Target, the Mur ligase N-terminal catalytic domain-containing protein from a Chloroflexota bacterium: MRLDELARGAGAVLEGDPEVEITGIAYDSRRVSPGDLFVAVHGLHVDGHHYVGDAVAKGAAAIALERRVEVPKGVAVLRMPSTRIGLAELSAEFYGPVR

Starting binder, a nanobody (VHH) numbered sequentially along its chain: EVQLAESGGGLVEPGGSLRLSCAASGRIFLIVLMGWGRQAPGKQRELVATIDLVGDAKYVDSVKGRFTISRDNAKNTVYLQMNSLKPEDTAVYYCNALARLRSGTTEDSWGQGTQVTVSS

Structure prediction before any mutation:
């Protein structure tokens, strides 16, 4: 699925290449696969915003954030007020039936 | 609106077990994450376990190895098996669901809670 389609469906602000292909959604940097959109959420143990570099190193094609953090150059970013709410919205767009 | 119904709380001796259940209802399109939080007297509510739509579970360290979260997606129901219970597990346990509704609205919803008391 194209990143711009996901961004539109979730009401996120897109920075970078809108044509990036997303093949999965991850919110745990240790479980990122190549082509994933990594969604930085505050988890049970750690804040995912601290692991953006790790996610990119594992092949994340784009990053979703709720606050400013350093992102490797050339990586597309979705910005949103809440990545926890955004995770639900992005997952609904990615896994939901075609409409 | 998402409605969450918890059950299975109660009084148990240290070392005992309880199984909590929570059924989600409403006009739900997709539940992305389900979980359990707890609130002890005088403390803030904290998430203790979550499980995502593909069955990946996460736990806080204080319950890891003792608590097991599971979900039945067909029934929109989450369970918490609590073993080797300790007095410090005493709290109101709240069900949590992060859901997209058929209306298009996204909700992060909490149930009314079920009391768990671990005491001699």
């Amino acid at each position: 699925m194209r990143l711009d389609e996901l961004a539109r469906g979730a009401g996120a602000v897109l920075e970078g290449d809108p044509e990036v292909e997303i093949t999965g959604i991850a919110y745990d940097s240790r479980r990122v696969s190549p082509g994933d959109l990594f969604v930085a959420v505050h988890g049970l143990h750690v804040d995912g915003h601290h692991y953006v570099g790790d996610a990119v190193a594992k092949g994340a094609a784009a990053i979703a954030l709720e606050r400013r953090v350093e992102v490797p150059k050339g990586v597309a970013v979705l910005r949103m007020p809440s990545t926890r709410i955004g995770l639900a919205e992005l997952s609904a767009e990615f896994y939901g039936p075609v409409r | 609106e998402v409605q969450l119904a918890e059950s299975g709380g109660g009084l148990v001796e240290p070392g005992g077990s309880l199984r909590l259940s929570c059924a989600a209802s409403g006009r739900i399109f997709l539940i992305v994450l389900m979980g359990w939080g707890r609130q002890a007297p005088g403390k803030q509510r904290e998430l203790v376990a979550t499980i995502d739509l593909v069955g990946d579970a996460k736990y806080v360290d204080s319950v890891k190895g003792r608590f097991t979260i599971s979900r039945d997606n067909a029934k929109n129901t989450v369970y918490l098996q609590m073993n080797s219970l300790k007095p410090e597990d005493t709290a109101v346990y709240y069900c949590n669901a992060l859901a997209r509704l058929r209306s298009g609205t996204t909700e992060d919803s909490w149930g009314q809670g079920t009391q768990v008391t671990v005491s001699s």

The site had two parts. The target's helical surface, from Arg84 to Tyr95, faced mainly the binder's CDR1 and CDR3, while target loops carrying Tyr27, Asp28, Arg31, Leu44 and His45 faced CDR2 and the framework. All structures and effects described here were computed, not measured. Each candidate was built on, and compared with, the best design so far, called the incumbent.

With K58M and R100K together, predicted binding rose, and the candidate became the incumbent. In CDR2, Met58 gave up the lysine's salt bridge to target Asp28 but still lay against that residue and Tyr27. In CDR3, Lys100 kept the arginine's contact with target Ala92 and added a salt bridge to Glu89. The gain, attributable to neither mutation alone, came despite binder Phe29 losing target Ala92 and binder Asp56 losing its salt bridge to Arg31.

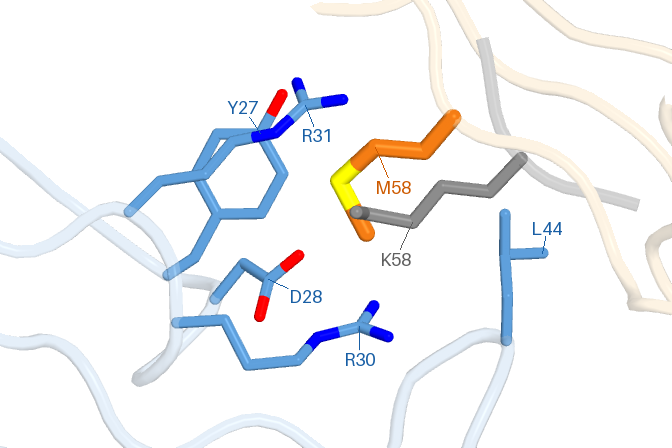
K58M near target Tyr27, Asp28 and Arg31, with the old side chain gray, the new one orange and target residues blue. Here and below, any dashes link polar atoms that lie close in one sampled model; the discussion ignores those that don't recur across predictions.

Modelled affinity after V32I, T50R and T106N was sharply reduced. Binder Val32 had rested on target Ala88 and Ser91, Thr50 had only grazed Leu44, and Thr106 had touched Ile85 while hydrogen-bonding to Glu89. All three replacements were larger, so crowding was plausible, but no reliable pose emerged to locate the problem.

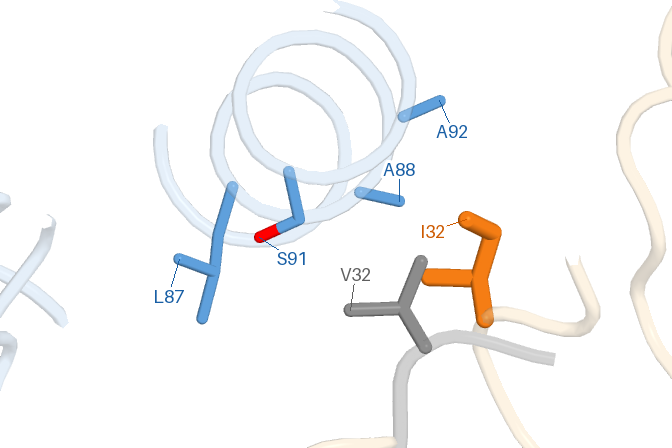
V32I beside target Ala88 and Ser91.

F29W with L30Y marked a decline in predicted affinity from the incumbent. In CDR1, Phe29 had held no consistent target contact, and Leu30 had leaned on target Ala92. The candidate could not be placed with confidence, so the extra aromatic bulk was only a suspected cause.

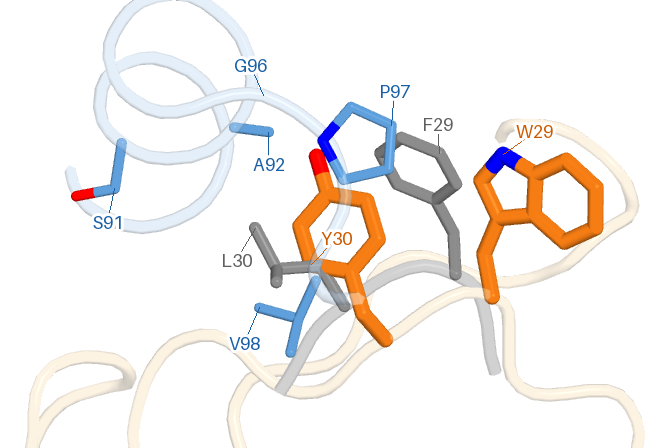
F29W and L30Y near target Ala92, Gly96 and Pro97.

T106W was predicted to strongly disfavor complex formation, and its pose was uncertain. The binder's threonine had offered a methyl group suited to target Ile85 and a hydroxyl suited to Glu89. A large indole probably could not reproduce that compact arrangement.

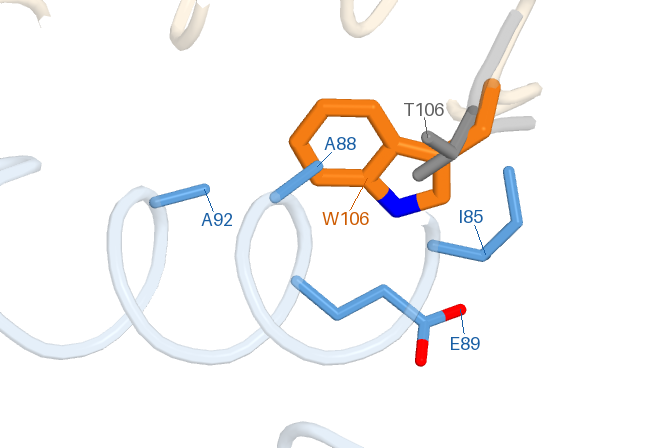
T106W beside target Ile85 and Glu89.

V32A yielded a binder expected to grip the target far more firmly, and it took over as incumbent. Ala32 kept the valine's contact with target Ala88 and gave up Ser91. Meanwhile, binder Leu30 reached Ser91, Phe29 regained Ala92, and Thr50 formed a hydrogen bond to target Tyr27. Removing two methyl groups apparently let CDR1 settle closer to the helix, improving its neighbors' contacts.

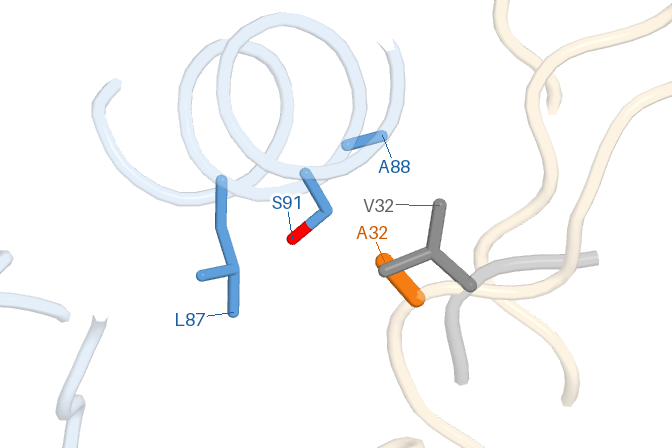
V32A facing target Leu87, Ala88 and Ser91.

When L33M was tried, computed binding dropped steeply. Binder Leu33 had touched both target Tyr27 and Leu87, spanning the loop and helical parts of the site. Methionine is also hydrophobic, but its flexible, unbranched chain may have filled that space less well. No dependable pose was available to check this.

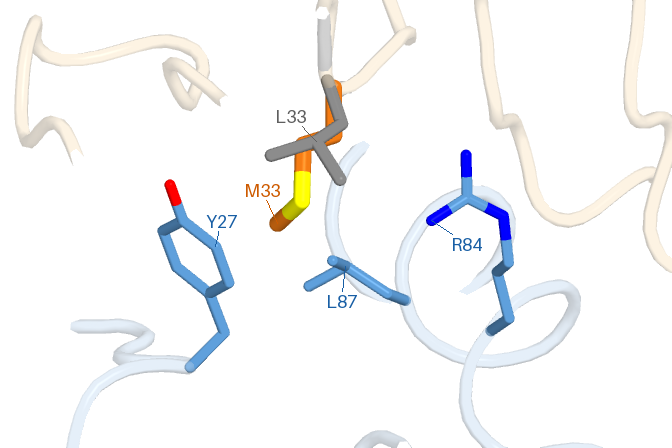
L33M laid onto the earlier pose, near target Tyr27 and Leu87.

Predicted affinity after D52E was much lower. Like the aspartate, Glu52 in CDR2 lay against target Tyr27, but the backbone hydrogen bond between binder Asp56 and Tyr27 disappeared. Since the charge was unchanged, the longer side chain may have disturbed how this loop sat on the target.

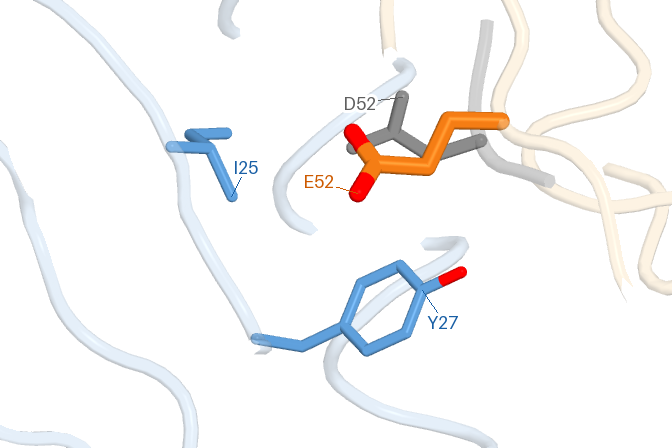
D52E beside target Ile25 and Tyr27.

The combination of L33Q, L53V and L98W fell far below the incumbent in modelled affinity. It replaced three binder leucines: Leu33 against target Tyr27 and Leu87, Leu53 against Tyr95, and Leu98 against Arg84, Leu87 and Ala88. Added polarity, shorter reach or extra bulk could each have spoiled these largely nonpolar contacts, and the unresolved pose did not distinguish among them.

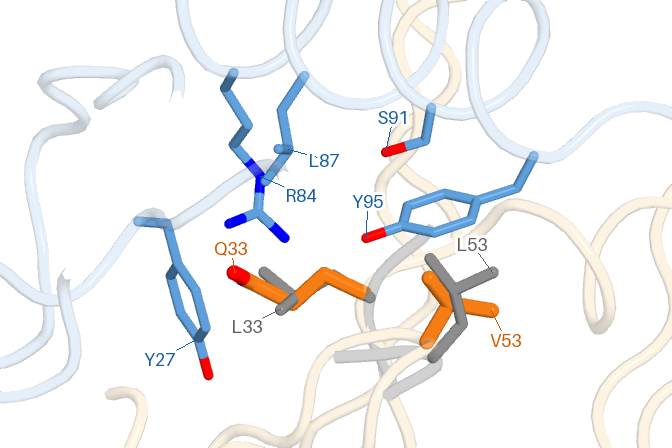
L33Q and L53V laid onto the earlier pose, near target Tyr27, Leu87 and Tyr95.

D52V likely disfavored complex formation, according to the prediction. Val52 still touched target Tyr27, yet binder Asp56 again lost its backbone hydrogen bond to that residue. With an acidic and a hydrophobic replacement losing the same bond, Asp52 seemed to matter for supporting the shape of CDR2.

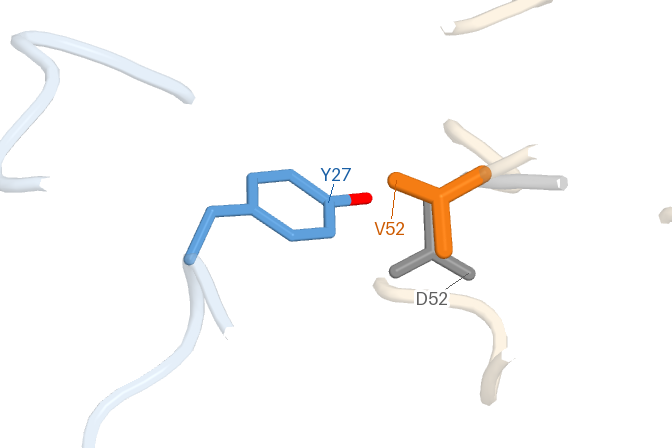
D52V against target Tyr27.

D56S gave a binder modelled to hold the target more firmly, and it was carried forward. In the incumbent, Asp56 had been touching target Arg31 and was once more salt-bridged to it. Ser56 dropped both interactions but preserved the backbone hydrogen bond to Tyr27. Exposed salt bridges often contribute little in water, and this one appeared dispensable, although the contacts did not explain the gain.

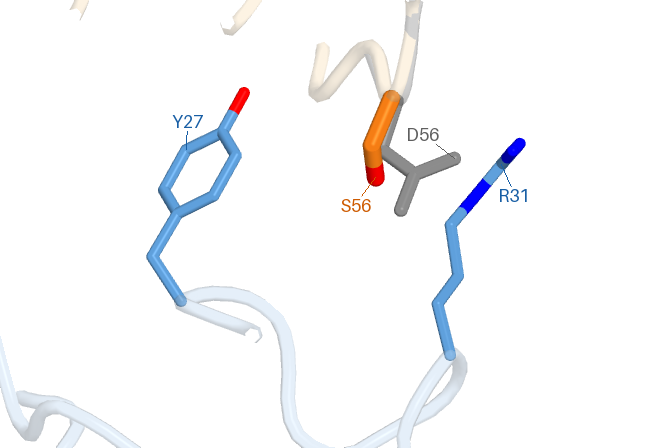
D56S near target Tyr27 and Arg31.

With T106V, predicted binding fell heavily. Valine matched the threonine's size and kept target Ile85, but had no hydroxyl to bond with Glu89. The pose shifted: binder Ile31, Leu47 and Leu98 picked up target Ala92, Arg84 and Ile85 respectively, while Phe29 lost Ala92, Gly96 and Pro97. The hydroxyl may therefore have helped hold the binder in register along the helix.

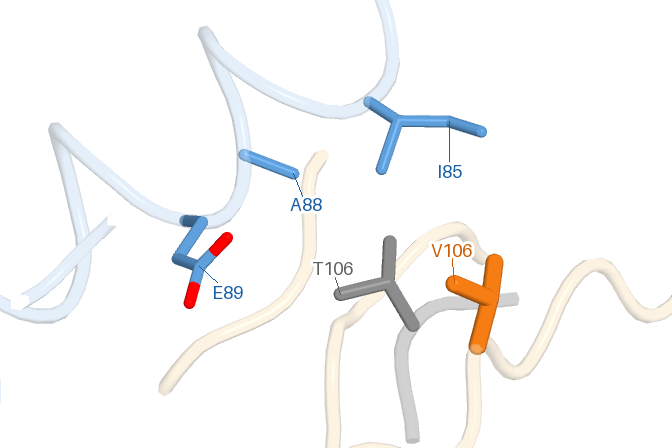
T106V beside target Ile85 and Glu89.

Computed affinity after A57Y was reduced. Ala57 in CDR2 had only brushed target Tyr27, Asp28 and Arg31. The tyrosine made fuller contact with Arg31, but binder Thr50 lost both its backbone hydrogen bond to Tyr27 and its contact with Leu44. The ring seemed to gain a peripheral interaction at the expense of more central ones.

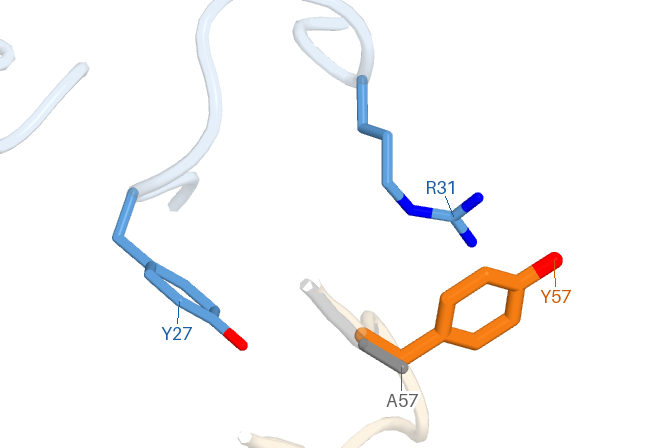
A57Y near target Tyr27 and Arg31.

L53I with T106H brought a large decline in predicted affinity. Binder Ile53 still met target Tyr95, and His106 retained both the Ile85 contact and the hydrogen bond to Glu89. The contacts thus left the decline unexplained, and preserving that bond was no guarantee of a good result.

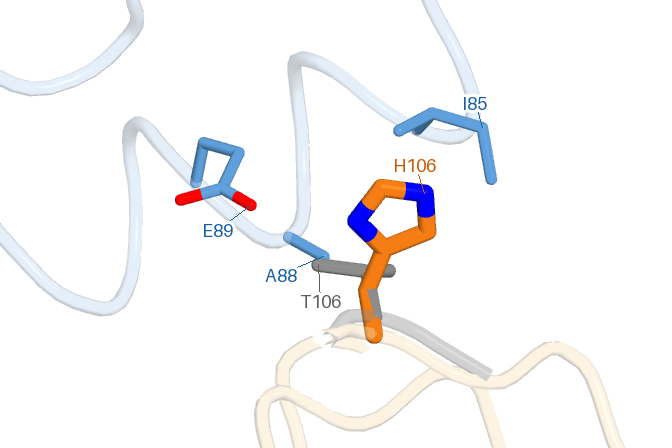
T106H beside target Ile85 and Glu89.

D108S was expected to make complex formation much less favorable. Asp108 in CDR3 had lain against target Arg84 and formed a salt bridge with it, whereas Ser108 made only a hydrogen bond. Binder Thr50 also lost its backbone hydrogen bond to target Tyr27. A neutral hydroxyl was apparently a poor substitute for a carboxylate beside this arginine.

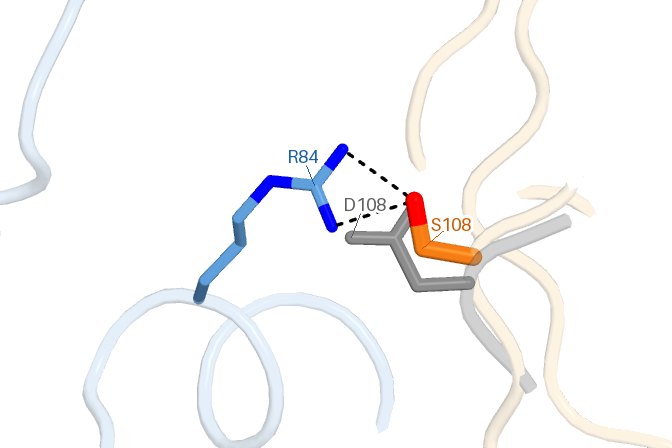
D108S facing target Arg84.

D108E produced a binder predicted to grip far less firmly than the incumbent. Glu108 kept the salt bridge to target Arg84 but lost the aspartate's close packing against it, and a new hydrogen bond from binder Ser56 to target Arg31 did not compensate. Taken with the serine result, this suggested that the position needed both negative charge and the aspartate's short reach.

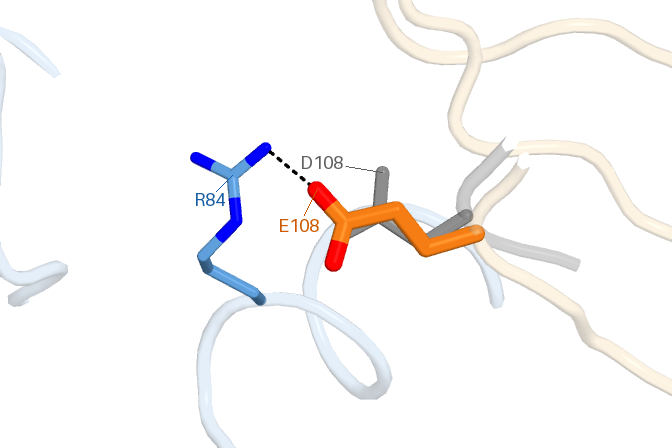
D108E facing target Arg84.

On introducing A32I and L53M, modelled binding dropped sharply, and no trustworthy pose was found. Binder Ala32 had sat against target Ala88, and Leu53 against Tyr95. Isoleucine restored bulk where trimming had helped, making it the natural suspect, though the methionine's share was not isolated.

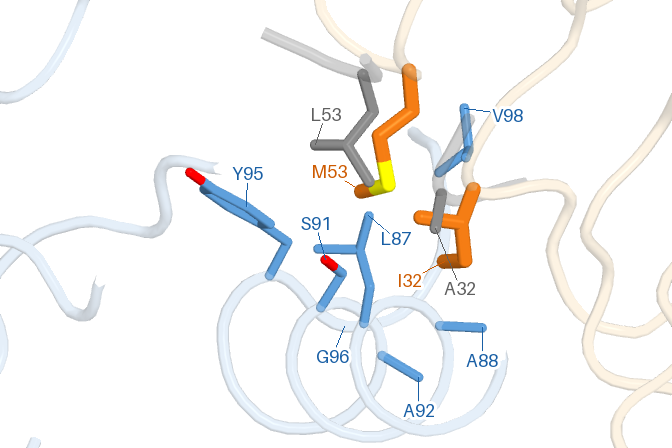
A32I and L53M near target Ala88, Ser91 and Tyr95.

Expected affinity after L30I and L98E was greatly reduced. Binder Leu30 had covered target Ser91, Ala92 and Tyr95, while Leu98 had lain against Arg84 and Ala88. Isoleucine branches closer to the backbone, and glutamate put a charge where a hydrophobic group had been, albeit near an arginine. Either could have been costly, but the placement was too uncertain to tell.

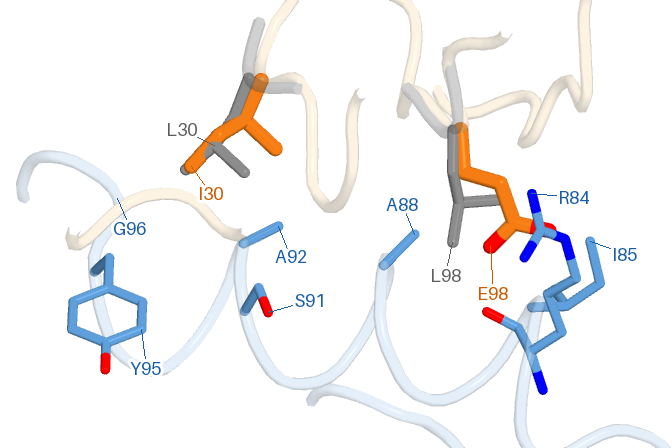
L30I and L98E laid onto the earlier pose, near target Arg84, Ala88, Ala92 and Tyr95.

F29Y, L53I and V54P together improved on the incumbent's predicted affinity and were kept. Binder Tyr29 covered target Ala92, Gly96 and Pro97 as the phenylalanine had, and Ile53 and Pro54 both touched Tyr95 as their predecessors had. Proline might have stiffened CDR2, but the unchanged contacts singled out no cause. That L53I was tolerated here pointed toward T106H as the source of their earlier joint decline.

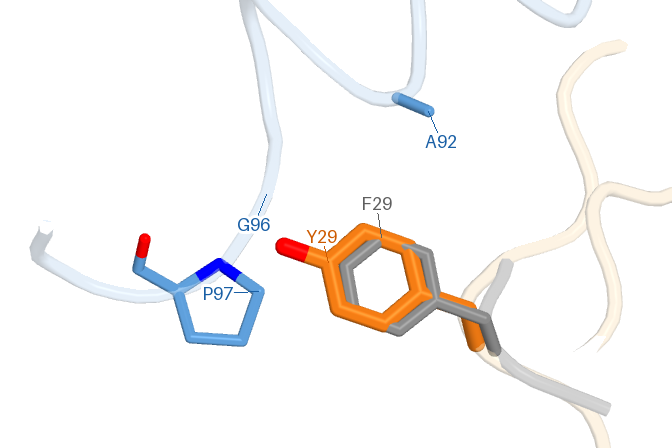
F29Y against target Ala92, Gly96 and Pro97.

That candidate was the best overall, with a confidently modelled interface and predicted binding far better than the start. It carried F29Y, V32A, L53I, V54P, D56S, K58M and R100K, and left one potentially unfavorable pairing, binder Lys64 close to target Arg30.

Final design: EVQLAESGGGLVEPGGSLRLSCAASGRIYLIALMGWGRQAPGKQRELVATIDIPGSAMYVDSVKGRFTISRDNAKNTVYLQMNSLKPEDTAVYYCNALAKLRSGTTEDSWGQGTQVTVSS

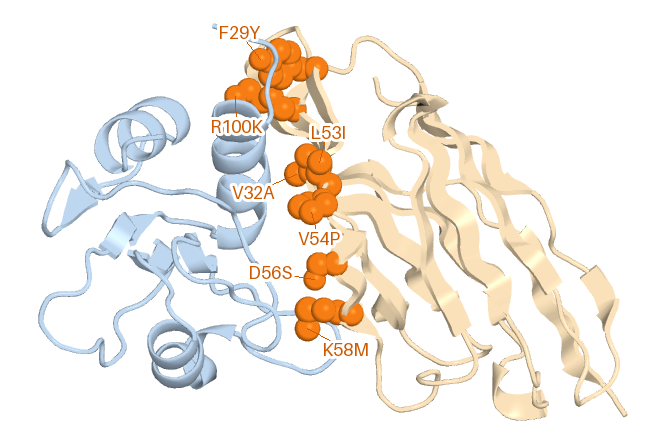
The whole final complex, with the target pale blue, the binder pale orange and side chains that differ from the start as orange spheres.

Along the target's helix, the predictions favored a close fit with precisely sized side chains: a small alanine at binder position 32 against target Ala88, threonine at 106 serving both Ile85 and Glu89, and aspartate at 108 paired with Arg84. Leucine at 33 was preferred between target Tyr27 and Leu87. The best design also had leucines at 30 and 98, an aromatic ring at 29 over target Gly96 and Pro97, nonpolar residues at 53 and 54 against Tyr95, and Lys100 paired with Glu89, although these were never varied alone.

On the loop side, the predictions favored preserving the backbone hydrogen bonds from binder positions 50 and 56 to target Tyr27, with aspartate at 52 and a small residue at 57. Salt bridges to target Asp28 and Arg31 appeared expendable. The changes to avoid were added bulk at 32, 57 or 106, loss of the hydroxyl at 106, and even conservative substitutions at 33, 52 and 108.